Q: What are the target and the starting binder?

A: The target is protein-L-isoaspartate O-methyltransferase from Betaproteobacteria: MNIEQVRFNMVEQQIRTWDVLDTDVLDLLHVIKRETFVPTEQREYALMDIETPLTPVSKTQKMWSPRMEARILQDIALDGSEHVLEVGTGSGYLTALLAARSNKVTSVEIDPALTAFAAENLRRAKINNVSPHTGDAAHGFASAGPFDVMVFTGSMEVVPEAALTQLKAGGKLFAIVGKAPTMYAKILRKSAGGMITERTLFETQVAALENAARAPAFIF

The binder starts as this 67-residue minibinder: MSLSEEIKELIRRFRNSEKARRRLLELLGELGPPIEVYKKIKRLSKEDKELRSEVVIEVMAEFFKNQ

Here is the predicted structure of the unmutated complex.
Amino acid sequence: MNIEQVRFNMVEQQIRTWDVLDTDVLDLLHVIKRETFVPTEQREYALMDIETPLTPVSKTQKMWSPRMEARILQDIALDGSEHVLEVGTGSGYLTALLAARSNKVTSVEIDPALTAFAAENLRRAKINNVSPHTGDAAHGFASAGPFDVMVFTGSMEVVPEAALTQLKAGGKLFAIVGKAPTMYAKILRKSAGGMITERTLFETQVAALENAARAPAFIF
Amino acid sequence: MSLSEEIKELIRRFRNSEKARRRLLELLGELGPPIEVYKKIKRLSKEDKELRSEVVIEVMAEFFKNQ
Repeated sequence: MNIEQVRFNMVEQQIRTWDVLDTDVLDLLHVIKRETFVPTEQREYALMDIETPLTPVSKTQKMWSPRMEARILQDIALDGSEHVLEVGTGSGYLTALLAARSNKVTSVEIDPALTAFAAENLRRAKINNVSPHTGDAAHGFASAGPFDVMVFTGSMEVVPEAALTQLKAGGKLFAIVGKAPTMYAKILRKSAGGMITERTLFETQVAALENAARAPAFIF
Repeated sequence: MSLSEEIKELIRRFRNSEKARRRLLELLGELGPPIEVYKKIKRLSKEDKELRSEVVIEVMAEFFKNQ
């Protein structure tokens, strides 16, 4: 079975069945070849319904599953005008998907080896509207902000206030919020008046973002 | 005829003319990186309701199969 048939089966059997119906999103999965964003030794697994490892030693440095990335891209609903912050660049695959649907992506990765890996993947794919950075953006990345959309690619106990401050009026923030085993994918939206509302999308469980915001402890 | 109008016309004829199919794929290959082709086709599809979505899907599948 050739790689393009495997990709077709991935889209039809894994992604559409998880309620991803936006043809702009589905078509993009054929344009940006996920297997070119994984380590060479992982390429045979790249189109499977799994989180793909990015290093042999880390259990937390993984790409999200293809269906997770597609669902997020659909639910965020980019229109092409946005400046997006992505926190947790990883391989750069979700970065590329966001870049294809937005004006600009600022993407921050705490591990400089992953930053370099992602930058090369993006260069090879000829993705020109990404600004990759090495740094800790668990609470946002104010020097490049504010942002129309913010996407956090690891879980957190609470969405940090500093991140919400960096969100433009009318903006959207995606995060997976909670503690294992109970976490929810959520979109938070900032109104013109600065009020935050949220929508719960689905229950899931992913690795915590490095230095993720934690719920306050009581101190007497 | 503008480039955008030529692309639309070739999409309309995609299923029924081998000459149109070959010319369309040639023109799309000249637009730039694959991502820019994606953006162009999606913009044209939203602008022109007469471009049938199933034909656009076929154009995308055919062009990007070997990219």

All structures and outcomes here come from a prediction model, not from measurement, and real binding may differ.

Q: Where does the binder sit?

A: On a mostly helical patch, where the target's acidic D24 and D27 lie beside nonpolar L28, V31, I32, A100 and I127. The binder's third helix supplies I35, Y38, K39, K42 and K46, and its fourth supplies M60 and F64. This design is the first template, and any mutant that improves on the template replaces it.

Q: What does P34L/K42L do?

A: It makes a poorer predicted binder, with no reliable placement on the target. In the third helix, binder P34 only grazes target V31, but K42 forms salt bridges with target D24 and D27. Leucine cannot pair with these acids, a plausible cost.

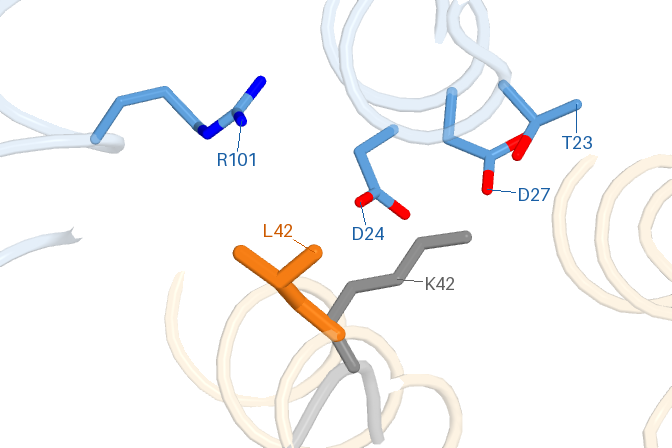
K42L near target D24 and D27, with the old side chain gray, the new one orange and target residues blue. Here and below, any dashes link polar atoms that lie close in one sampled model; only those that persist from model to model count as bonds in the text.

Q: And K42N/F64L?

A: This too is a poorer predicted binder, and its position is uncertain. Asparagine lacks lysine's charge and reach, while leucine replaces the binder ring that rests on target V31. Either loss could matter.

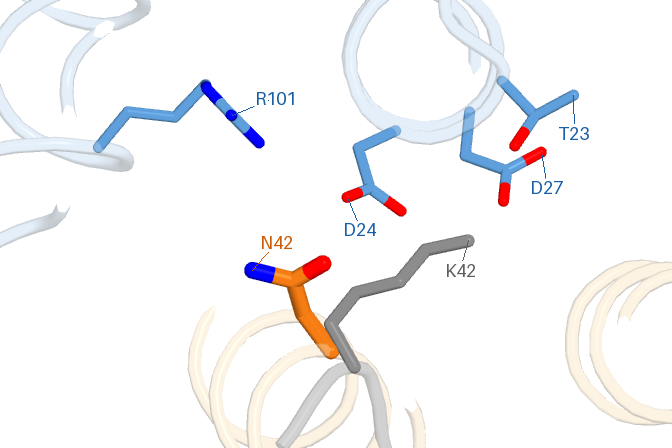
K42N with target T23, D24, D27 and R101.

Q: What about P33K/Y38W/K39L?

A: Predicted binding is poorer. In the template, the binder's loop residue P33 lies against target K126, and K39 against A100. Binder Y38 hydrogen-bonds to the target's D24 backbone and contacts D27, L28, V31 and R101. The mutant has no dependable pose; tryptophan may fit badly, or the new lysine may repel K126.

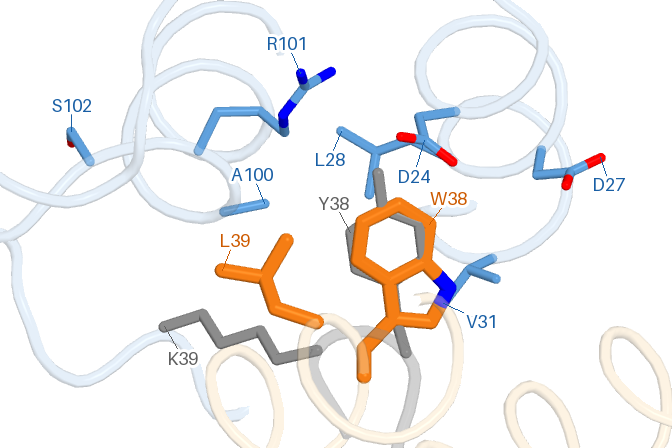
Y38W and K39L near target D24, L28, V31 and A100.

Q: How does K42Q/M60F/F64Y fare?

A: It is a poorer predicted binder that cannot be placed with confidence. The binder again loses K42's charge, while bulkier side chains replace M60, against target D27, and F64, against V31. Their effects cannot be separated.

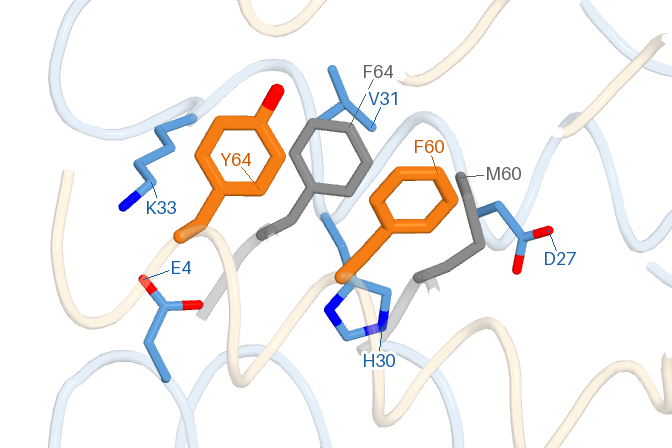
F64Y and M60F near target D27, H30, V31 and K33.

Q: What comes of L25F/I57H?

A: A better predicted binder, which becomes the template. Binder position 25, in the second helix, makes no lasting target contact with either residue. In the fourth helix, I57 has none either, but H57 hydrogen-bonds to target E12, R16 and D27 and nestles against L26 and D27. Binder A61 also meets target H30, though K46 loses its salt bridge to D24. Histidine can donate and accept hydrogen bonds, so it likely suits this polar spot.

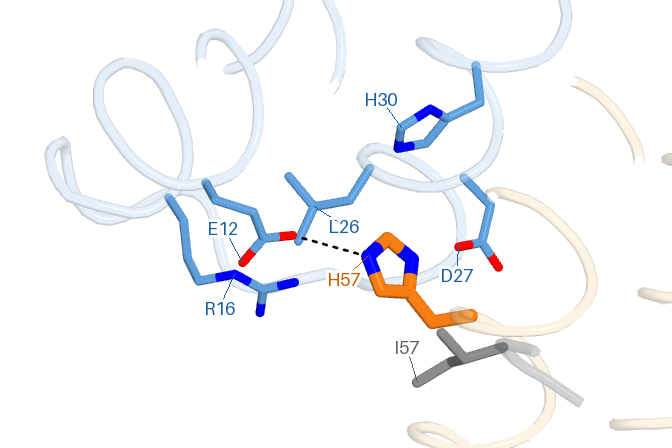
I57H with target E12, R16, L26, D27 and H30.

Q: And S45I/H57I?

A: The mutant is a poorer predicted binder. Binder position 45 stays clear of the interface. I57 touches target T23 and L26 but cannot make histidine's hydrogen bonds. Binder S53 gains contact with target T23, while F64 loses contact with H30. This supports a role for H57, although S45I could contribute.

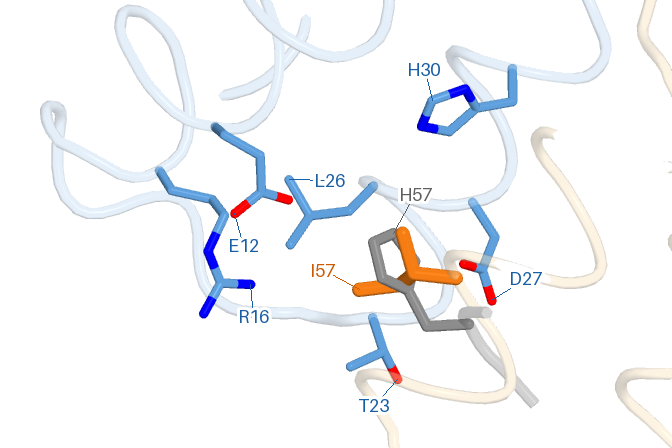
H57I near target E12, R16, T23, L26 and D27.

Q: What happens with K42N/K65R?

A: Predicted binding is poorer. Binder N42 gives up the salt bridges and only brushes target D24 and R101, while R65, like the lysine it replaces, skims target E4. Binder Y38 gains a hydrogen bond to target R101, but H57 loses hold of E12, R16 and L26. The missing charge is the likelier cause.

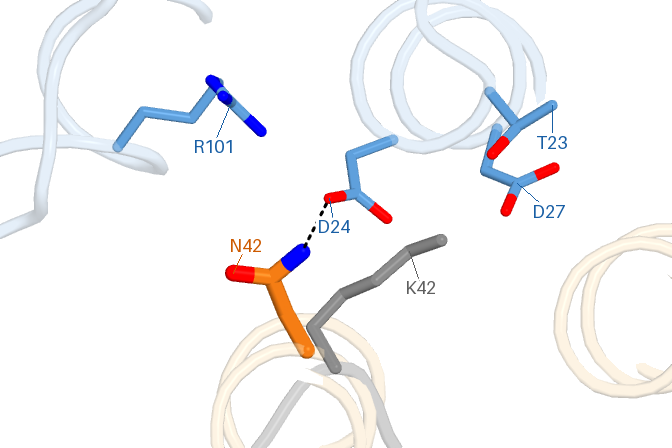
K42N beside target D24, D27 and R101.

Q: What about K39P/S53Y/H57Y?

A: It is a far poorer predicted binder, with no trustworthy pose. Binder K39 and S53 touch target A100 and T23 only lightly in this template. However, proline can disrupt a helix, and the tyrosines may crowd the area where H57 forms hydrogen bonds.

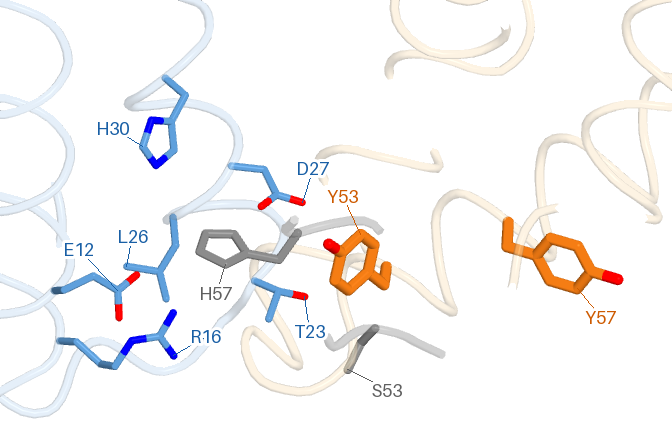
H57Y and S53Y laid onto the template's pose, near target E12, R16, T23 and D27.

Q: And Y38F/K65I?

A: Again the result is a far poorer predicted binder, without a clear placement. Phenylalanine keeps the binder's ring but lacks the hydroxyl that can bond to the target's D24 backbone. Since binder K65 hardly reaches target E4, that hydroxyl is the stronger suspect.

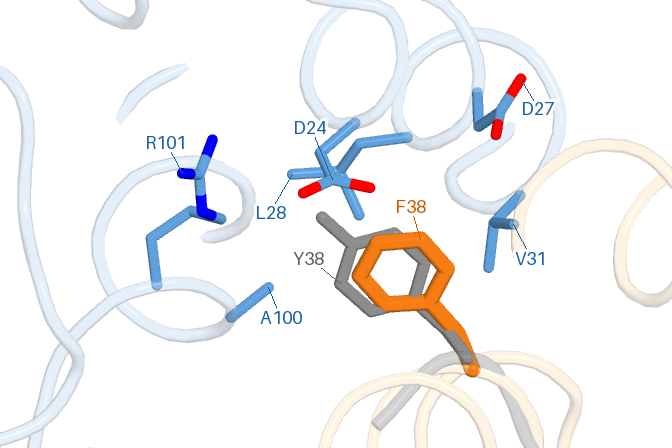
Y38F among target D24, D27, L28, V31 and R101.

Q: What does E26Q/I35V do?

A: It yields a better predicted binder and the new template. Binder position 26 has no stable target contact before or after. In the outgoing template I35 leans on target I127, whereas V35 meets I32, A100 and I127. Binder H57 loses its bond to target R16. The smaller side chain may settle more easily into this nonpolar patch, though E26Q could help indirectly.

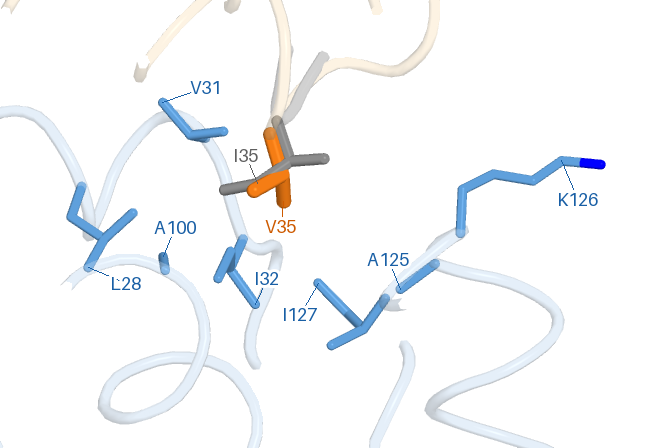
I35V near target I32, A100 and I127.

Q: How about Y38M/M60K?

A: Predicted binding is far poorer, and no convincing pose emerges. Methionine has neither the ring nor the hydroxyl of binder Y38. A lysine at 60 might be expected to suit neighbouring target D27, but any benefit is hidden in this pairing.

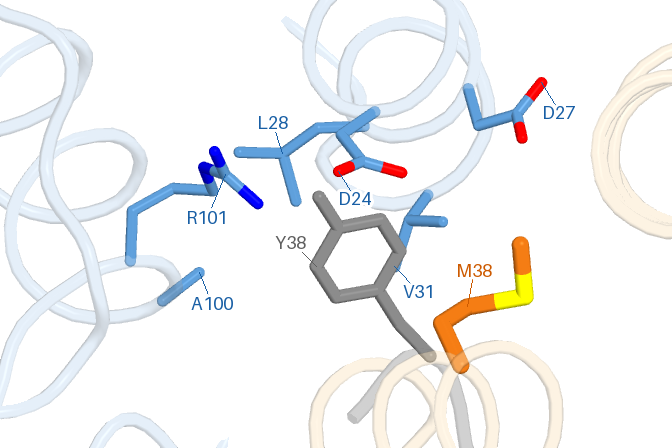
Y38M laid onto the template's pose, near target D24, L28, V31 and R101.

Q: And V35T/K65G?

A: This is a poorer predicted binder. Binder T35 keeps target I32 and I127 but loses A100. Threonine is about valine's size, so its polarity may be the trouble. In the binder's tail, K65 rests on target E4, while G65 only grazes E4 and K33. Binder Y38 gains a hydrogen bond to target R101, which evidently does not compensate.

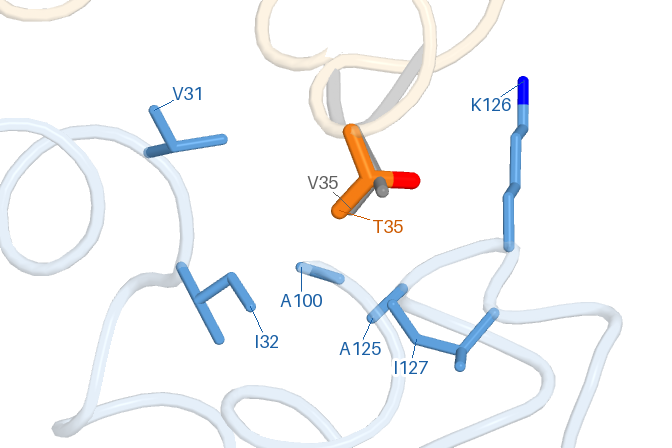
V35T near target I32, A100 and I127.

Q: What comes of Y38R/Q67R?

A: A far poorer predicted binder whose pose is unresolved. Binder Q67 has only a faint contact with target K33 to lose. Replacing Y38 with arginine probably matters more, since a charge fits poorly by target L28, V31 and R101.

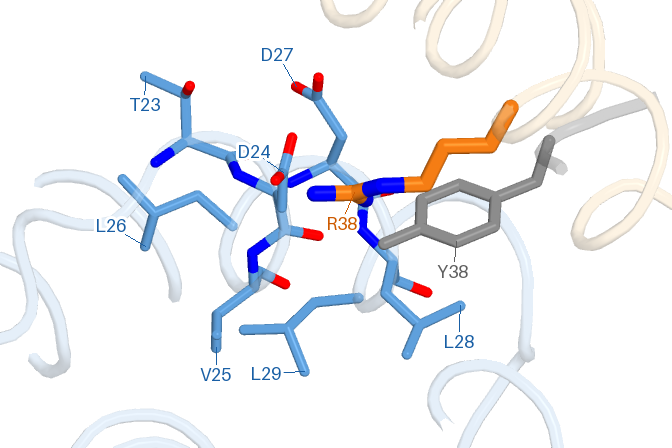
Y38R laid onto the template's pose, near target D24, D27 and L28.

Q: What about Y38N/K39N?

A: It is a far poorer predicted binder, also lacking a reliable pose. Asparagine can form hydrogen bonds, but is probably too short to fill the space of binder Y38 or to lie along target A100 as K39 does.

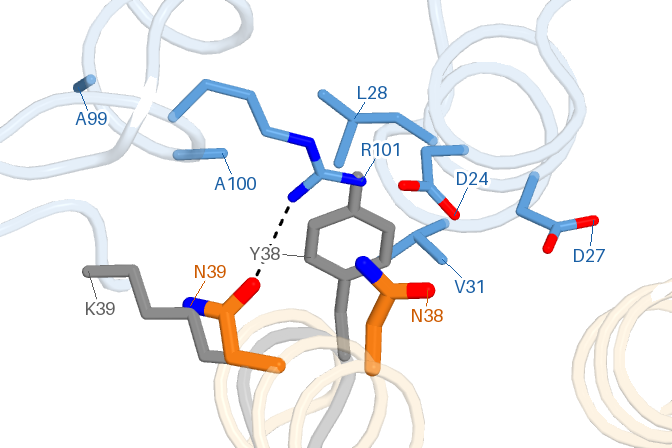
Y38N and K39N near target D24, L28, V31 and A100.

Q: How does N16T/K39R/M60L fare?

A: It is a better predicted binder and takes over as template. Binder loop position 16 stays off the interface. Where K39 simply lies against target A100, R39 hydrogen-bonds to the backbone of A99 and A100, a good use of arginine's donor-rich tip. L60 keeps methionine's contact with target D27, while K42 no longer presses against D27. The new bonds may explain the gain, but no mutant isolates them.

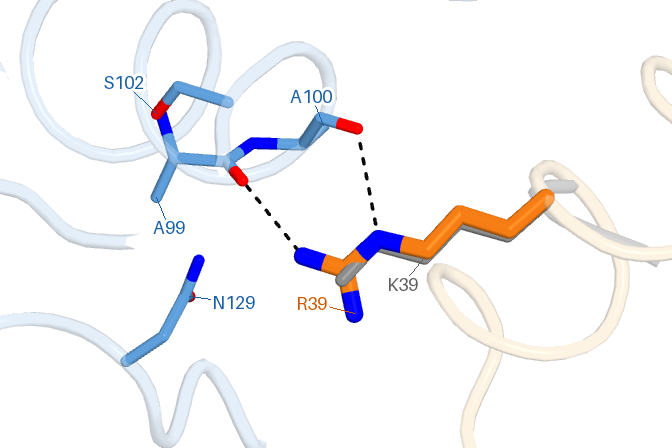
K39R with target A99, A100, S102 and N129.

Q: And Y38K/L60N/F64W?

A: Predicted binding is far poorer, with no credible placement. Lysine removes the ring and hydroxyl of binder Y38, asparagine changes the nonpolar contact with target D27, and tryptophan may overfill the space by V31. Any of these could contribute.

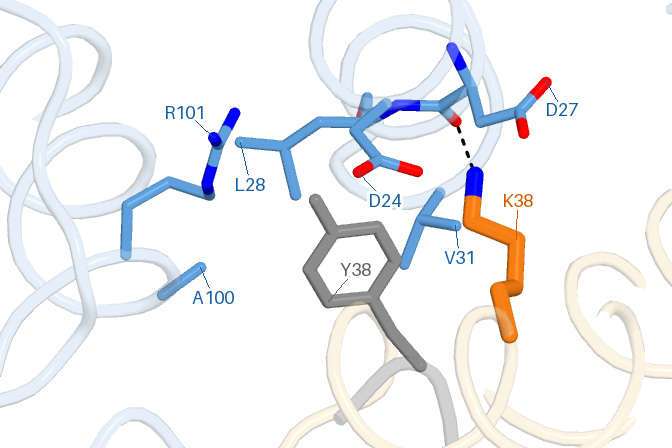
Y38K among target D24, D27, L28, V31 and R101.

Q: Which design is best overall?

A: The one carrying N16T/L25F/E26Q/I35V/K39R/I57H/M60L, a far better predicted binder than the start, with a confidently modelled interface: MSLSEEIKELIRRFRTSEKARRRLFQLLGELGPPVEVYRKIKRLSKEDKELRSEVVHEVLAEFFKNQ

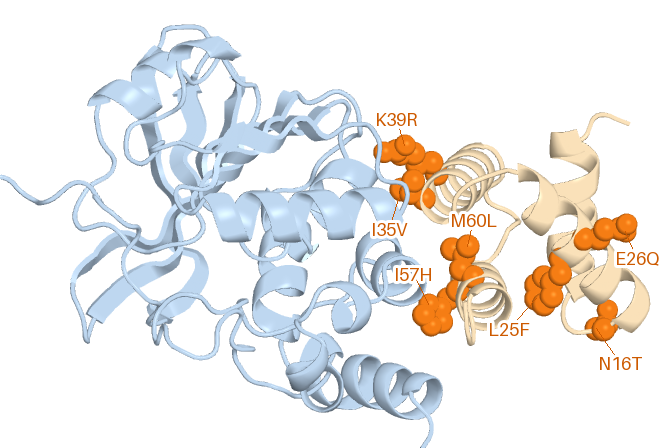
The final complex, with the target pale blue, the binder pale orange and side chains that differ from the start as orange spheres.

Q: What does this target want from a binder?

A: The predictions favor tyrosine at binder position 38, covering target L28 and V31 and bonding to the D24 backbone, and lysine at 42, pairing with D24 and D27. They favor a small nonpolar residue at 35 by target A100 and I127, arginine at 39 for the A99 and A100 backbone, and histidine at 57, which in the final design bonds only to D27. Binder L60 on target D27, A61 on H30, F64 on V31 and K65 on E4 extend the interface.

They disfavor replacing Y38, neutralizing K42, or putting a polar residue at 35 or a proline at 39. Every mutant combines edits, so these preferences remain inferences.